# Fitting a nanobody to a Streptomyces peptidoglycan-binding domain

A surface of polar side chains and exposed backbone poses a chemical problem: a binder must replace the hydrogen bonds of displaced water while finding enough nonpolar surface to pack against. This site, on a Streptomyces peptidoglycan-binding domain-containing protein, combined a helical segment, the following loop and the chain's tail. All structures and binding effects described here were inferred by computation, not observed.

Target sequence, possibly a single domain: MSGPAAPAAAPSSASSTSASATGSTPQATSWRTSDTLRSGDSGPEVTELQQRLAEASLYTGPMDGTYSESVEDAVRAFQRDRHVRGDPRGAYGPNTRRALESETQEP

Starting nanobody, the first lead: QVQLQESGGGLVQAGGSLRLSCAASGSIFRIIYTGWYRQAPGKQRELLASILSNGSTDYADSVKDRFTISRDNAKNTVYLQINSLKPEDTAVYYCNSLIRTSSGRLRFYWGQGTQVTVSS

Computed backbone of the complex, before any changes:
Amino acid sequence: MSGPAAPAAAPSSASSTSASATGSTPQATSWRTSDTLRSGDSGPEVTELQQRLAEASLYTGPMDGTYSESVEDAVRAFQRDRHVRGDPRGAYGPNTRRALESETQEP
Amino acid sequence: QVQLQESGGGLVQAGGSLRLSCAASGSIFRIIYTGWYRQAPGKQRELLASILSNGSTDYADSVKDRFTISRDNAKNTVYLQINSLKPEDTAVYYCNSLIRTSSGRLRFYWGQGTQVTVSS
């Protein structure tokens, strides 16, 4: 019995999946392996984030794939301006990703 | 195809000024972001100034009192005014733009660079 404590673990995962809305399998070519990007992370997923934040007029730093303080500040501003809830402030979690991807175009 | 071309560099005495231009040509829907960078021999490329499609700008602390970025949307050109030049400003200056092409693709473009040489 996954008592009350289990809700935090299991329901959080379930909440994420409801946002993807594609049912059980984000299929075949899901190469997104990180659920949350945050300060210190690097890679092509951070580069895409930087591009989307620039499209949203929130990021003016280099497009270098590094989750810097400037990226963190831009994510925090987006979360505040769009009233995104459920992710740590300044971290690009599933709720923030859903919101940002809904208003920017795929690179 | 979209291309960026820098111009306006050259040799200048310390204390002088130059206006660098970054002209974009080709099938462009919108320039989302342009950053001006420089790279001196043996050093890492550094971002100096950037401007977004909505006109917002940002500057590196090392140059914010001397450099001004601006844009002319009608000419698809971004400018960097560089004043009070010092020998340590000697470098190749590059522009980098994130551009949505007319086909809808979002792509980065780099220019080939323009040399700025500041003599003491």
């Amino acid at each position: 019995m996954s008592g009350p404590a289990a809700p935090a673990a299991a329901p959080s995962s379930a909440s994420s999946t409801s946002a993807s809305a594609t049912g059980s399998t984000p299929q075949a070519t899901s190469w997104r392996t990180s659920d949350t990007l945050r300060s210190g992370d690097s890679g092509p997923e951070v580069t895409e984030l930087q591009q989307r934040l620039a499209e949203a007029s929130l990021y003016t730093g280099p497009m270098d794939g590094t989750y810097s303080e400037s990226v963190e500040d831009a994510v925090r501003a987006f979360q505040r301006d769009r009233h995104v809830r459920g992710d740590p402030r300044g971290a690009y979690g599933p709720n923030t990703r859903r919101a940002l991807e809904s208003e920017t175009q795929e690179p | 195809q979209v291309q960026l071309q820098e111009s306006g560099g050259g040799l200048v005495q310390a204390g002088g000024s130059l206006r660098l231009s970054c002209a974009a040509s080709g099938s462009i829907f919108r320039i989302i972001y342009t950053g001006w960078y420089r790279q001196a021999p043996g050093k890492q490329r550094e971002l100096l100034a950037s401007i977004l499609s909505n006109g917002s700008t940002d500057y590196a602390d090392s140059v914010k009192d001397r450099f001004t970025i601006s844009r002319d949307n009608a000419k698809n050109t971004v400018y960097l005014q560089i004043n009070s030049l010092k020998p340590e400003d000697t470098a190749v200056y590059y522009c980098n733009s994130l551009i949505r092409t007319s086909s809808g693709r979002l792509r980065f473009y780099w220019g080939q660079g323009t040399q700025v040489t500041v003599s003491s």

Residues are numbered sequentially along each chain, without an antibody numbering scheme. All mutations were in the nanobody.

## 1. p.Asn54Tyr

This design was predicted to bind far worse than the current lead. In CDR2, Asn54 had rested against target Ser57, whereas the variant had no reliable docking position. A large ring may fit poorly there.

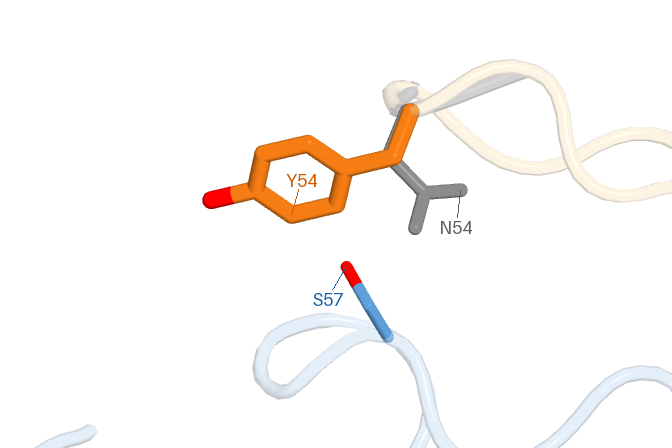
Position 54 near target Ser57, with the old side chain gray, the new orange and target residues blue. Each close-up shows one of several predicted models, with close polar atoms joined by dashes; the text goes by what most predictions agree on, which may be fewer bonds.

## 2. p.Gly104Met and p.Leu106Pro

The CDR3 pair underperformed severely in silico. Gly104 had grazed target Gln105, and Leu106 had lain against target Pro107. The binding mode became uncertain, perhaps because losing glycine and adding proline both restrict a loop.

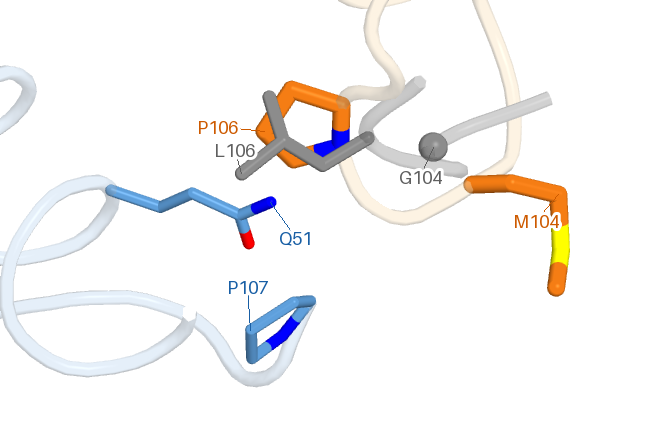
The mutations at 104 and 106, with target Gln51 and Pro107.

## 3. p.Tyr33Thr and p.Leu52Tyr

Predicted binding was much worse. Tyr33 in CDR1 had packed against target Thr60, Gly61 and Met63 and hydrogen-bonded to the Gly61 backbone. Leu52 in CDR2 had covered target Ala54, Ser57, Tyr59 and Thr60. Either shrinking the first or enlarging the second could explain why no dependable complex emerged.

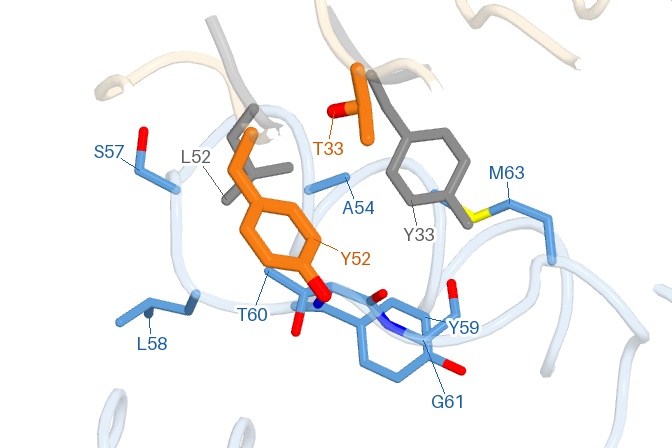
The mutations at 33 and 52 beside target Ala54, Ser57 to Gly61, and Met63.

## 4. p.Arg100Tyr

In silico, this design greatly underperformed the current lead. Arg100 in CDR3 had formed a salt bridge with target Glu55, and both hydrogen-bonded to and touched target Gln105. Neutral tyrosine cannot form that bridge, and the variant's placement was unresolved.

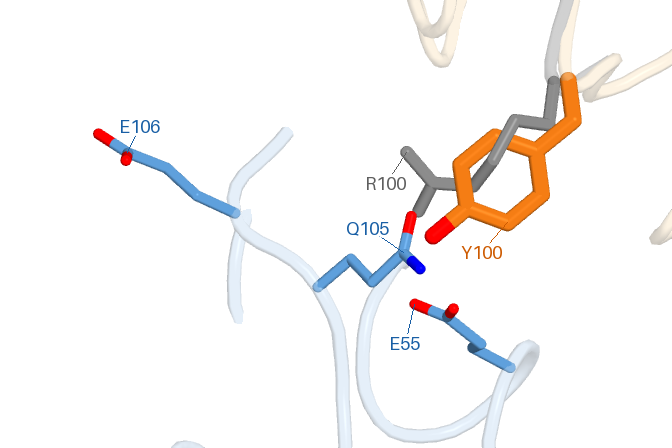
Tyr100 in place of arginine, near target Glu55, Gln105 and Glu106.

## 5. p.Arg100Ile

Isoleucine was predicted to bind much worse. It offered neither a charge for target Glu55 nor a side-chain hydrogen bond for target Gln105, and no convincing arrangement was found.

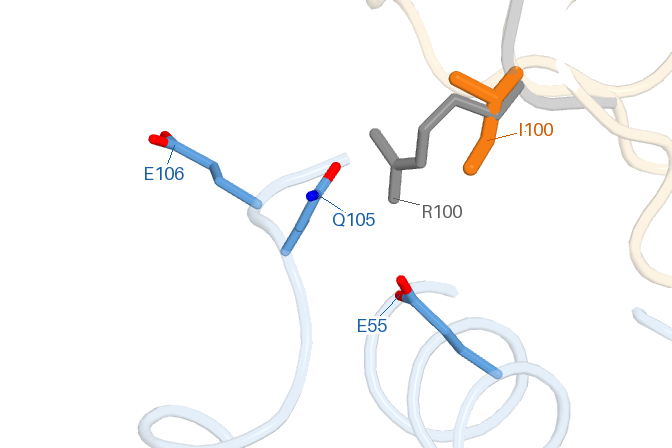
Ile100 facing target Glu55, Gln105 and Glu106.

## 6. p.Leu98Phe

This CDR3 mutation underperformed by a wide margin in silico. Leu98 had packed against Gln51 on the target helix. Phenylalanine kept the nonpolar character but left docking uncertain, suggesting that size or shape mattered.

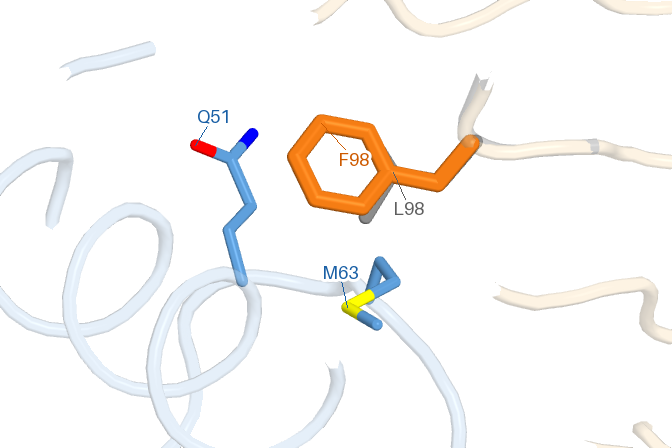
Phe98 replacing leucine, with target Gln51 and Met63.

## 7. p.Leu52Asp

The design was predicted to bind far worse. Leucine's contacts from target Ala54 to Thr60 gave way to an ill-defined complex. Aspartate is shorter and charged, and burying it there would probably be costly.

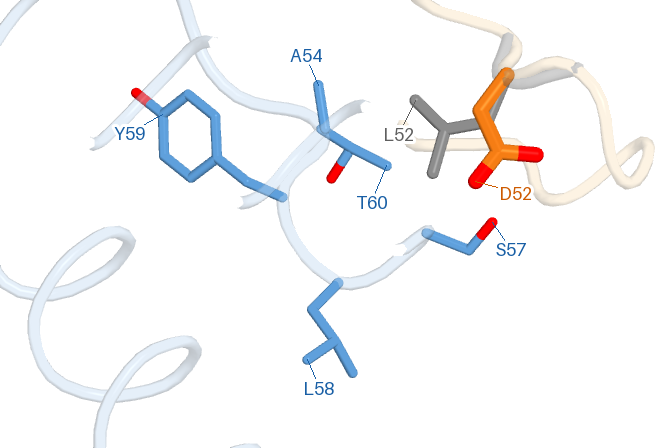
Asp52 beside target Ala54 and Ser57 to Thr60.

## 8. p.Tyr33Ile and p.Leu52Tyr

Together these mutations underperformed heavily in silico, and the nanobody could not be placed with confidence. Isoleucine cannot reproduce tyrosine's hydrogen bond to target Gly61, but Tyr52, shared with design 3, might equally have been responsible.

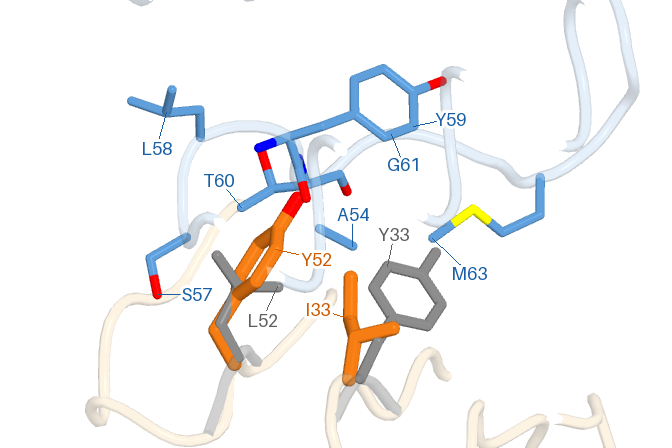
Ile33 and Tyr52 near target Ala54, Ser57 to Gly61, and Met63.

## 9. p.Tyr33Phe and p.Arg100Gly

Much worse binding was predicted, with no trustworthy orientation. Phenylalanine kept the ring but lacked the hydroxyl, the likely partner of target Gly61, while glycine removed the bridge to target Glu55. Their effects could not be separated.

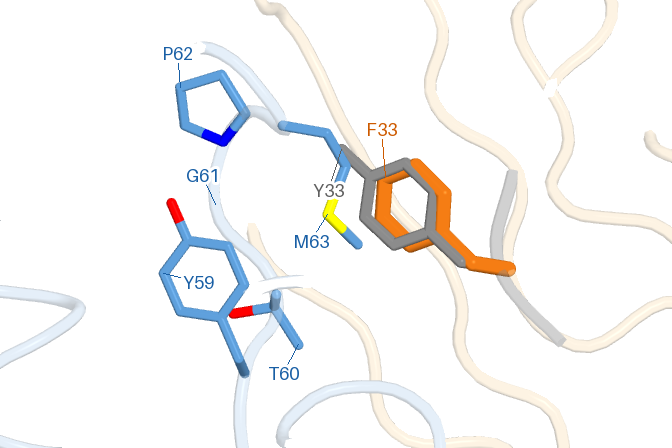
Phe33 beside target Tyr59 to Met63.

## 10. p.Arg100Gln

Glutamine also underperformed markedly in silico, leaving the complex undefined. It can form hydrogen bonds, so this scaffold seemed to need arginine's charge or reach toward target Glu55.

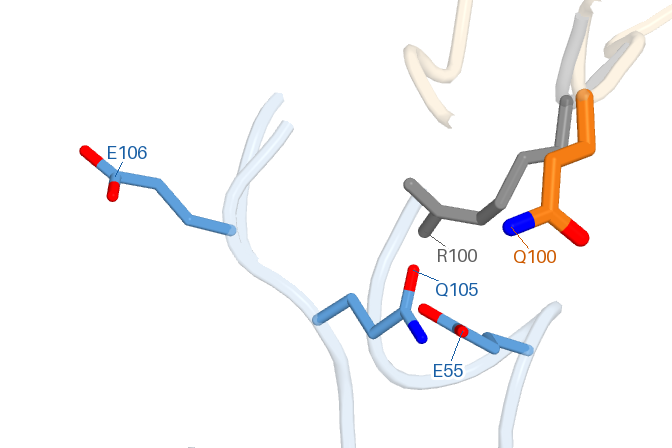
Gln100 near target Glu55, Gln105 and Glu106.

## 11. p.Tyr33Lys and p.Leu98Ile

This pair was predicted to bind far worse and lacked a credible fit. Lysine replaced the ring beside target Met63 with a flexible cation, while isoleucine shifted the branch point beside target Gln51. Either could have disturbed packing.

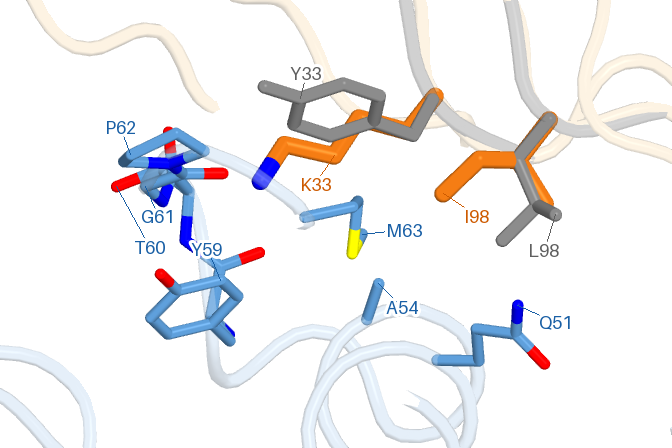
Lys33 and Ile98 with target Gln51, Ala54 and Tyr59 to Met63.

## 12. p.Leu52Pro and p.Leu106Ile

The combination underperformed sharply in silico. The leucines had touched the target's Ala54 to Thr60 stretch and Pro107, respectively, but the new contacts could not be established. Proline may have distorted CDR2, although it was not tested alone.

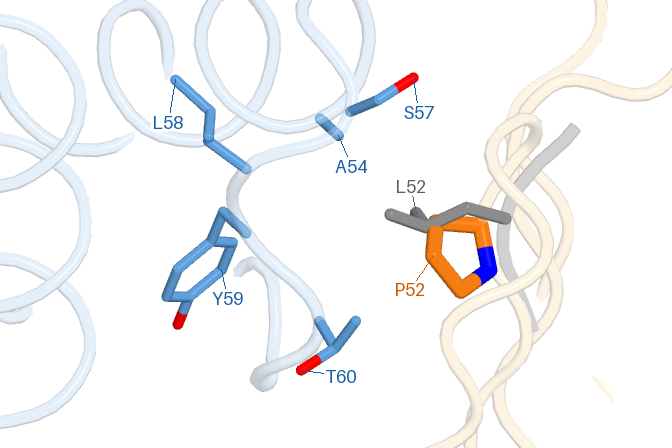
Pro52 beside target Ala54 and Ser57 to Thr60.

## 13. p.Phe108Ile

This design was predicted to bind better and became the current lead. In CDR3, Ile108 retained phenylalanine's packing against target Gln51 and Met63, while framework Tyr37 gained contact with target Pro62. The smaller side chain may have let the framework settle closer.

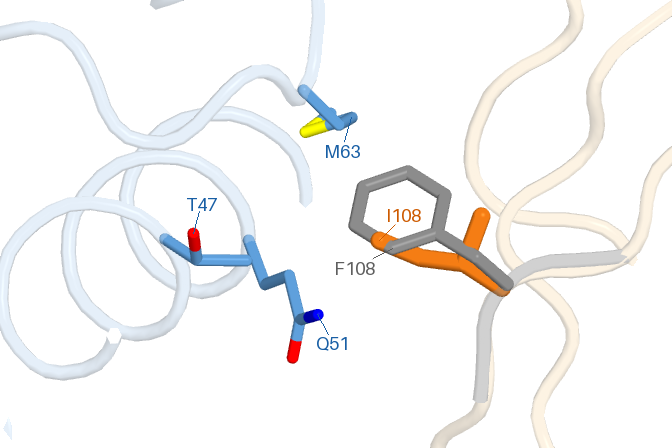
Ile108 replacing phenylalanine, with target Thr47, Gln51 and Met63.

## 14. p.Leu52Asp and p.Leu106Ile

Against the new lead, the pair was predicted to bind much worse, with no settled binding mode. Leu106 now only brushed target Gln51, Glu55 and Glu106, whereas Leu52 still covered target Ala54, Ser57, Tyr59 and Thr60. Given design 7, aspartate was the likelier cause.

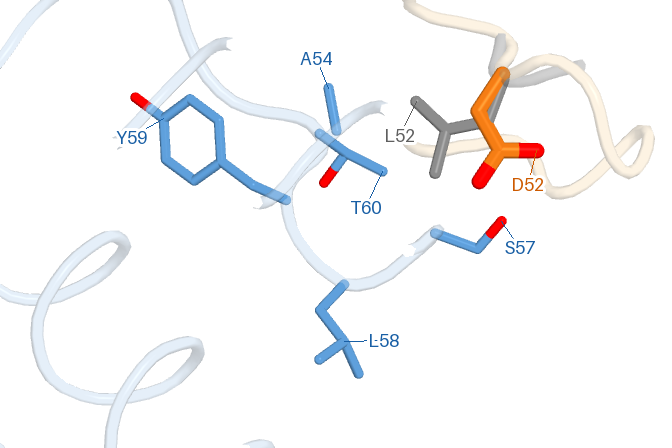
Asp52 against target Ala54 and Ser57 to Thr60.

## 15. p.Ser56Arg and p.Thr101Ser

These mutations outperformed the current lead in silico, and both were carried forward. Ser56 in CDR2 had made no persistent contact, but the longer arginine hydrogen-bonded to the backbone of target Ser57 and packed against target Thr60. Position 101 in CDR3 had no lasting contact before or after. Arg56 was thus the plausible contributor, though it was not isolated.

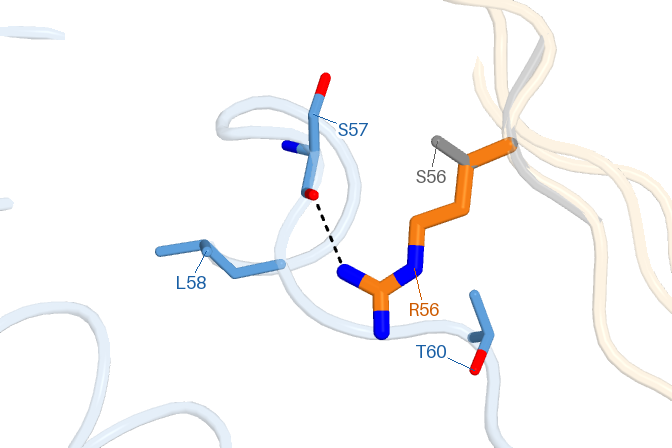
Arg56 replacing serine near target Ser57, Leu58 and Thr60.

## 16. p.Leu98Gln and p.Arg100His

Predicted binding became far worse, and docking was inconclusive. Glutamine made the packing partner of target Gln51 polar, while the shorter, largely neutral histidine was unlikely to preserve arginine's links to target Glu55 and Gln105. Either might have been responsible.

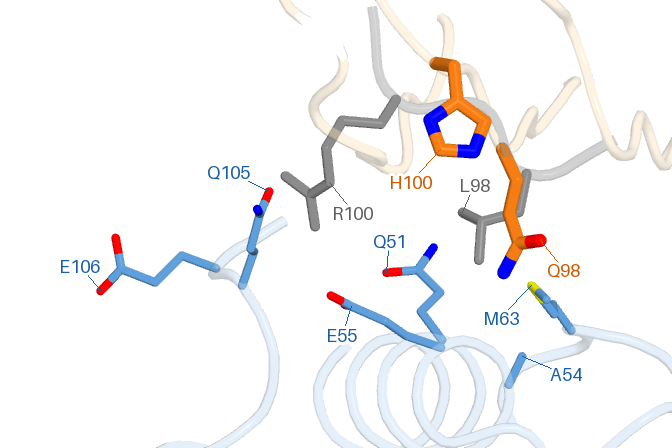
Gln98 and His100 with target Gln51, Ala54, Glu55, Met63, Gln105 and Glu106.

## 17. p.Leu106Val and p.Ile108Leu

The design outperformed the current lead in silico and replaced it. Position 106 moved from target Pro107 to Gln105, and position 108 kept target Met63 but left Gln51. Nanobody Tyr37 gained a hydrogen bond to the target's Met63 backbone, and Tyr33 gained packing on target Ala54 while losing it on Gly61. Nanobody Ile32 left target Ala54, and Asn54 lost a hydrogen bond to target Ser57. The interface appeared to have resettled, and neither mutation could be credited alone.

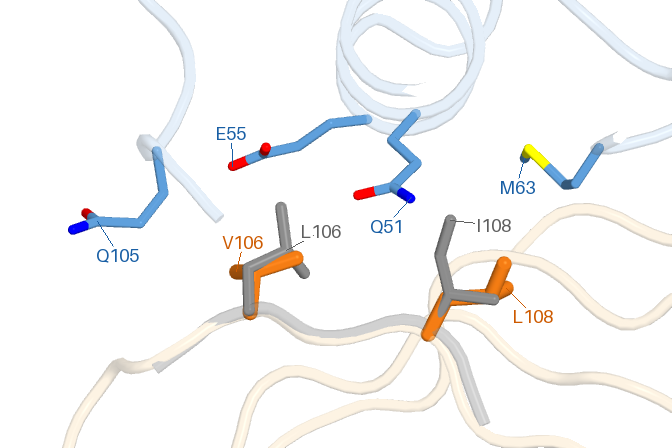
Val106 and Leu108 with target Gln51, Glu55, Met63 and Gln105.

## 18. p.Tyr33Arg

Arginine was predicted to bind far worse. It kept contact with target Ala54 and Met63 and the hydrogen bond to Gly61, but exchanged packing on Thr60 for a backbone hydrogen bond. Nanobody Arg100 regained contact with target Gln105, while Tyr37 lost its hold on target Pro62 and Met63. Extra hydrogen bonding apparently could not replace the ring's fit.

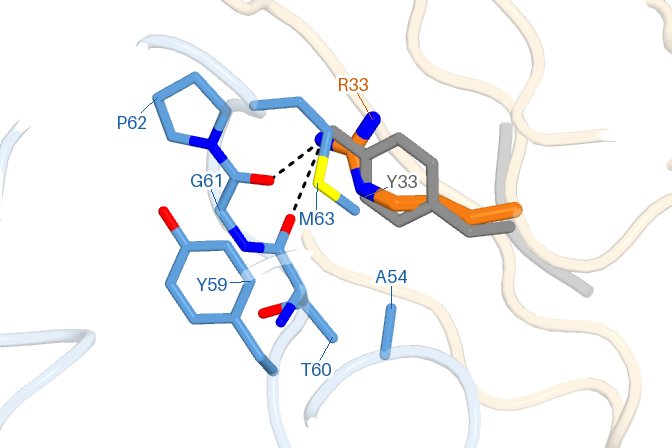
Arg33 beside target Ala54 and Tyr59 to Met63.

## 19. p.Arg100Tyr

This time the mutation performed about as well as the current lead in silico, and it was not adopted. The salt bridge to target Glu55 disappeared, and tyrosine made no consistent contact. The contrast with design 4 suggested that the intervening mutations had made the bridge dispensable.

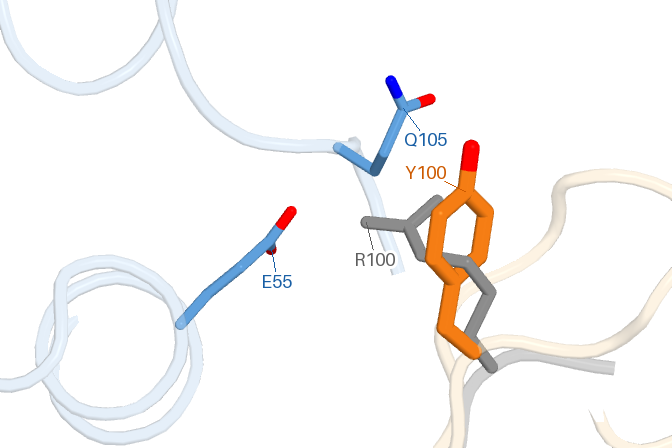
Tyr100 replacing arginine, with target Glu55 and Gln105.

## What the target asked of a binder

Design 17 was the best overall, combining p.Ser56Arg, p.Thr101Ser, p.Leu106Val and p.Phe108Leu. It had a confidently modelled interface and was predicted to bind far better than the starting nanobody.

Its sequence: QVQLQESGGGLVQAGGSLRLSCAASGSIFRIIYTGWYRQAPGKQRELLASILSNGRTDYADSVKDRFTISRDNAKNTVYLQINSLKPEDTAVYYCNSLIRSSSGRVRLYWGQGTQVTVSS

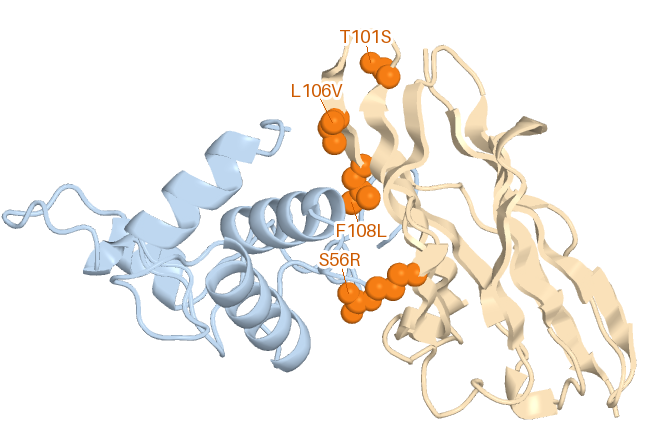
The final complex, with the target pale blue, the nanobody pale orange and side chains differing from the start as orange spheres.

The predictions favored a close fit around the target loop from Thr60 to Met63. Nanobody Tyr33 and Tyr37 combined ring packing with hydrogen bonds to its backbone. Nanobody Leu47 covered target Gly61 and Pro62, while Ser50 and Asp58 hydrogen-bonded to target Thr60. Of these positions, only 33 was varied.

Around that core, the models favored leucine at nanobody positions 52 and 98, and an aliphatic residue rather than phenylalanine at 108, against target Met63. Arg56 beside target Thr60 and Val106 beside target Gln105 each arrived in a favorable pair. Arginine at 100, opposite target Glu55, appeared important in the starting scaffold but could later give way to tyrosine.

The clearest changes to avoid, according to the predictions, were arginine at nanobody position 33, aspartate at 52, tyrosine at 54 and phenylalanine at 98.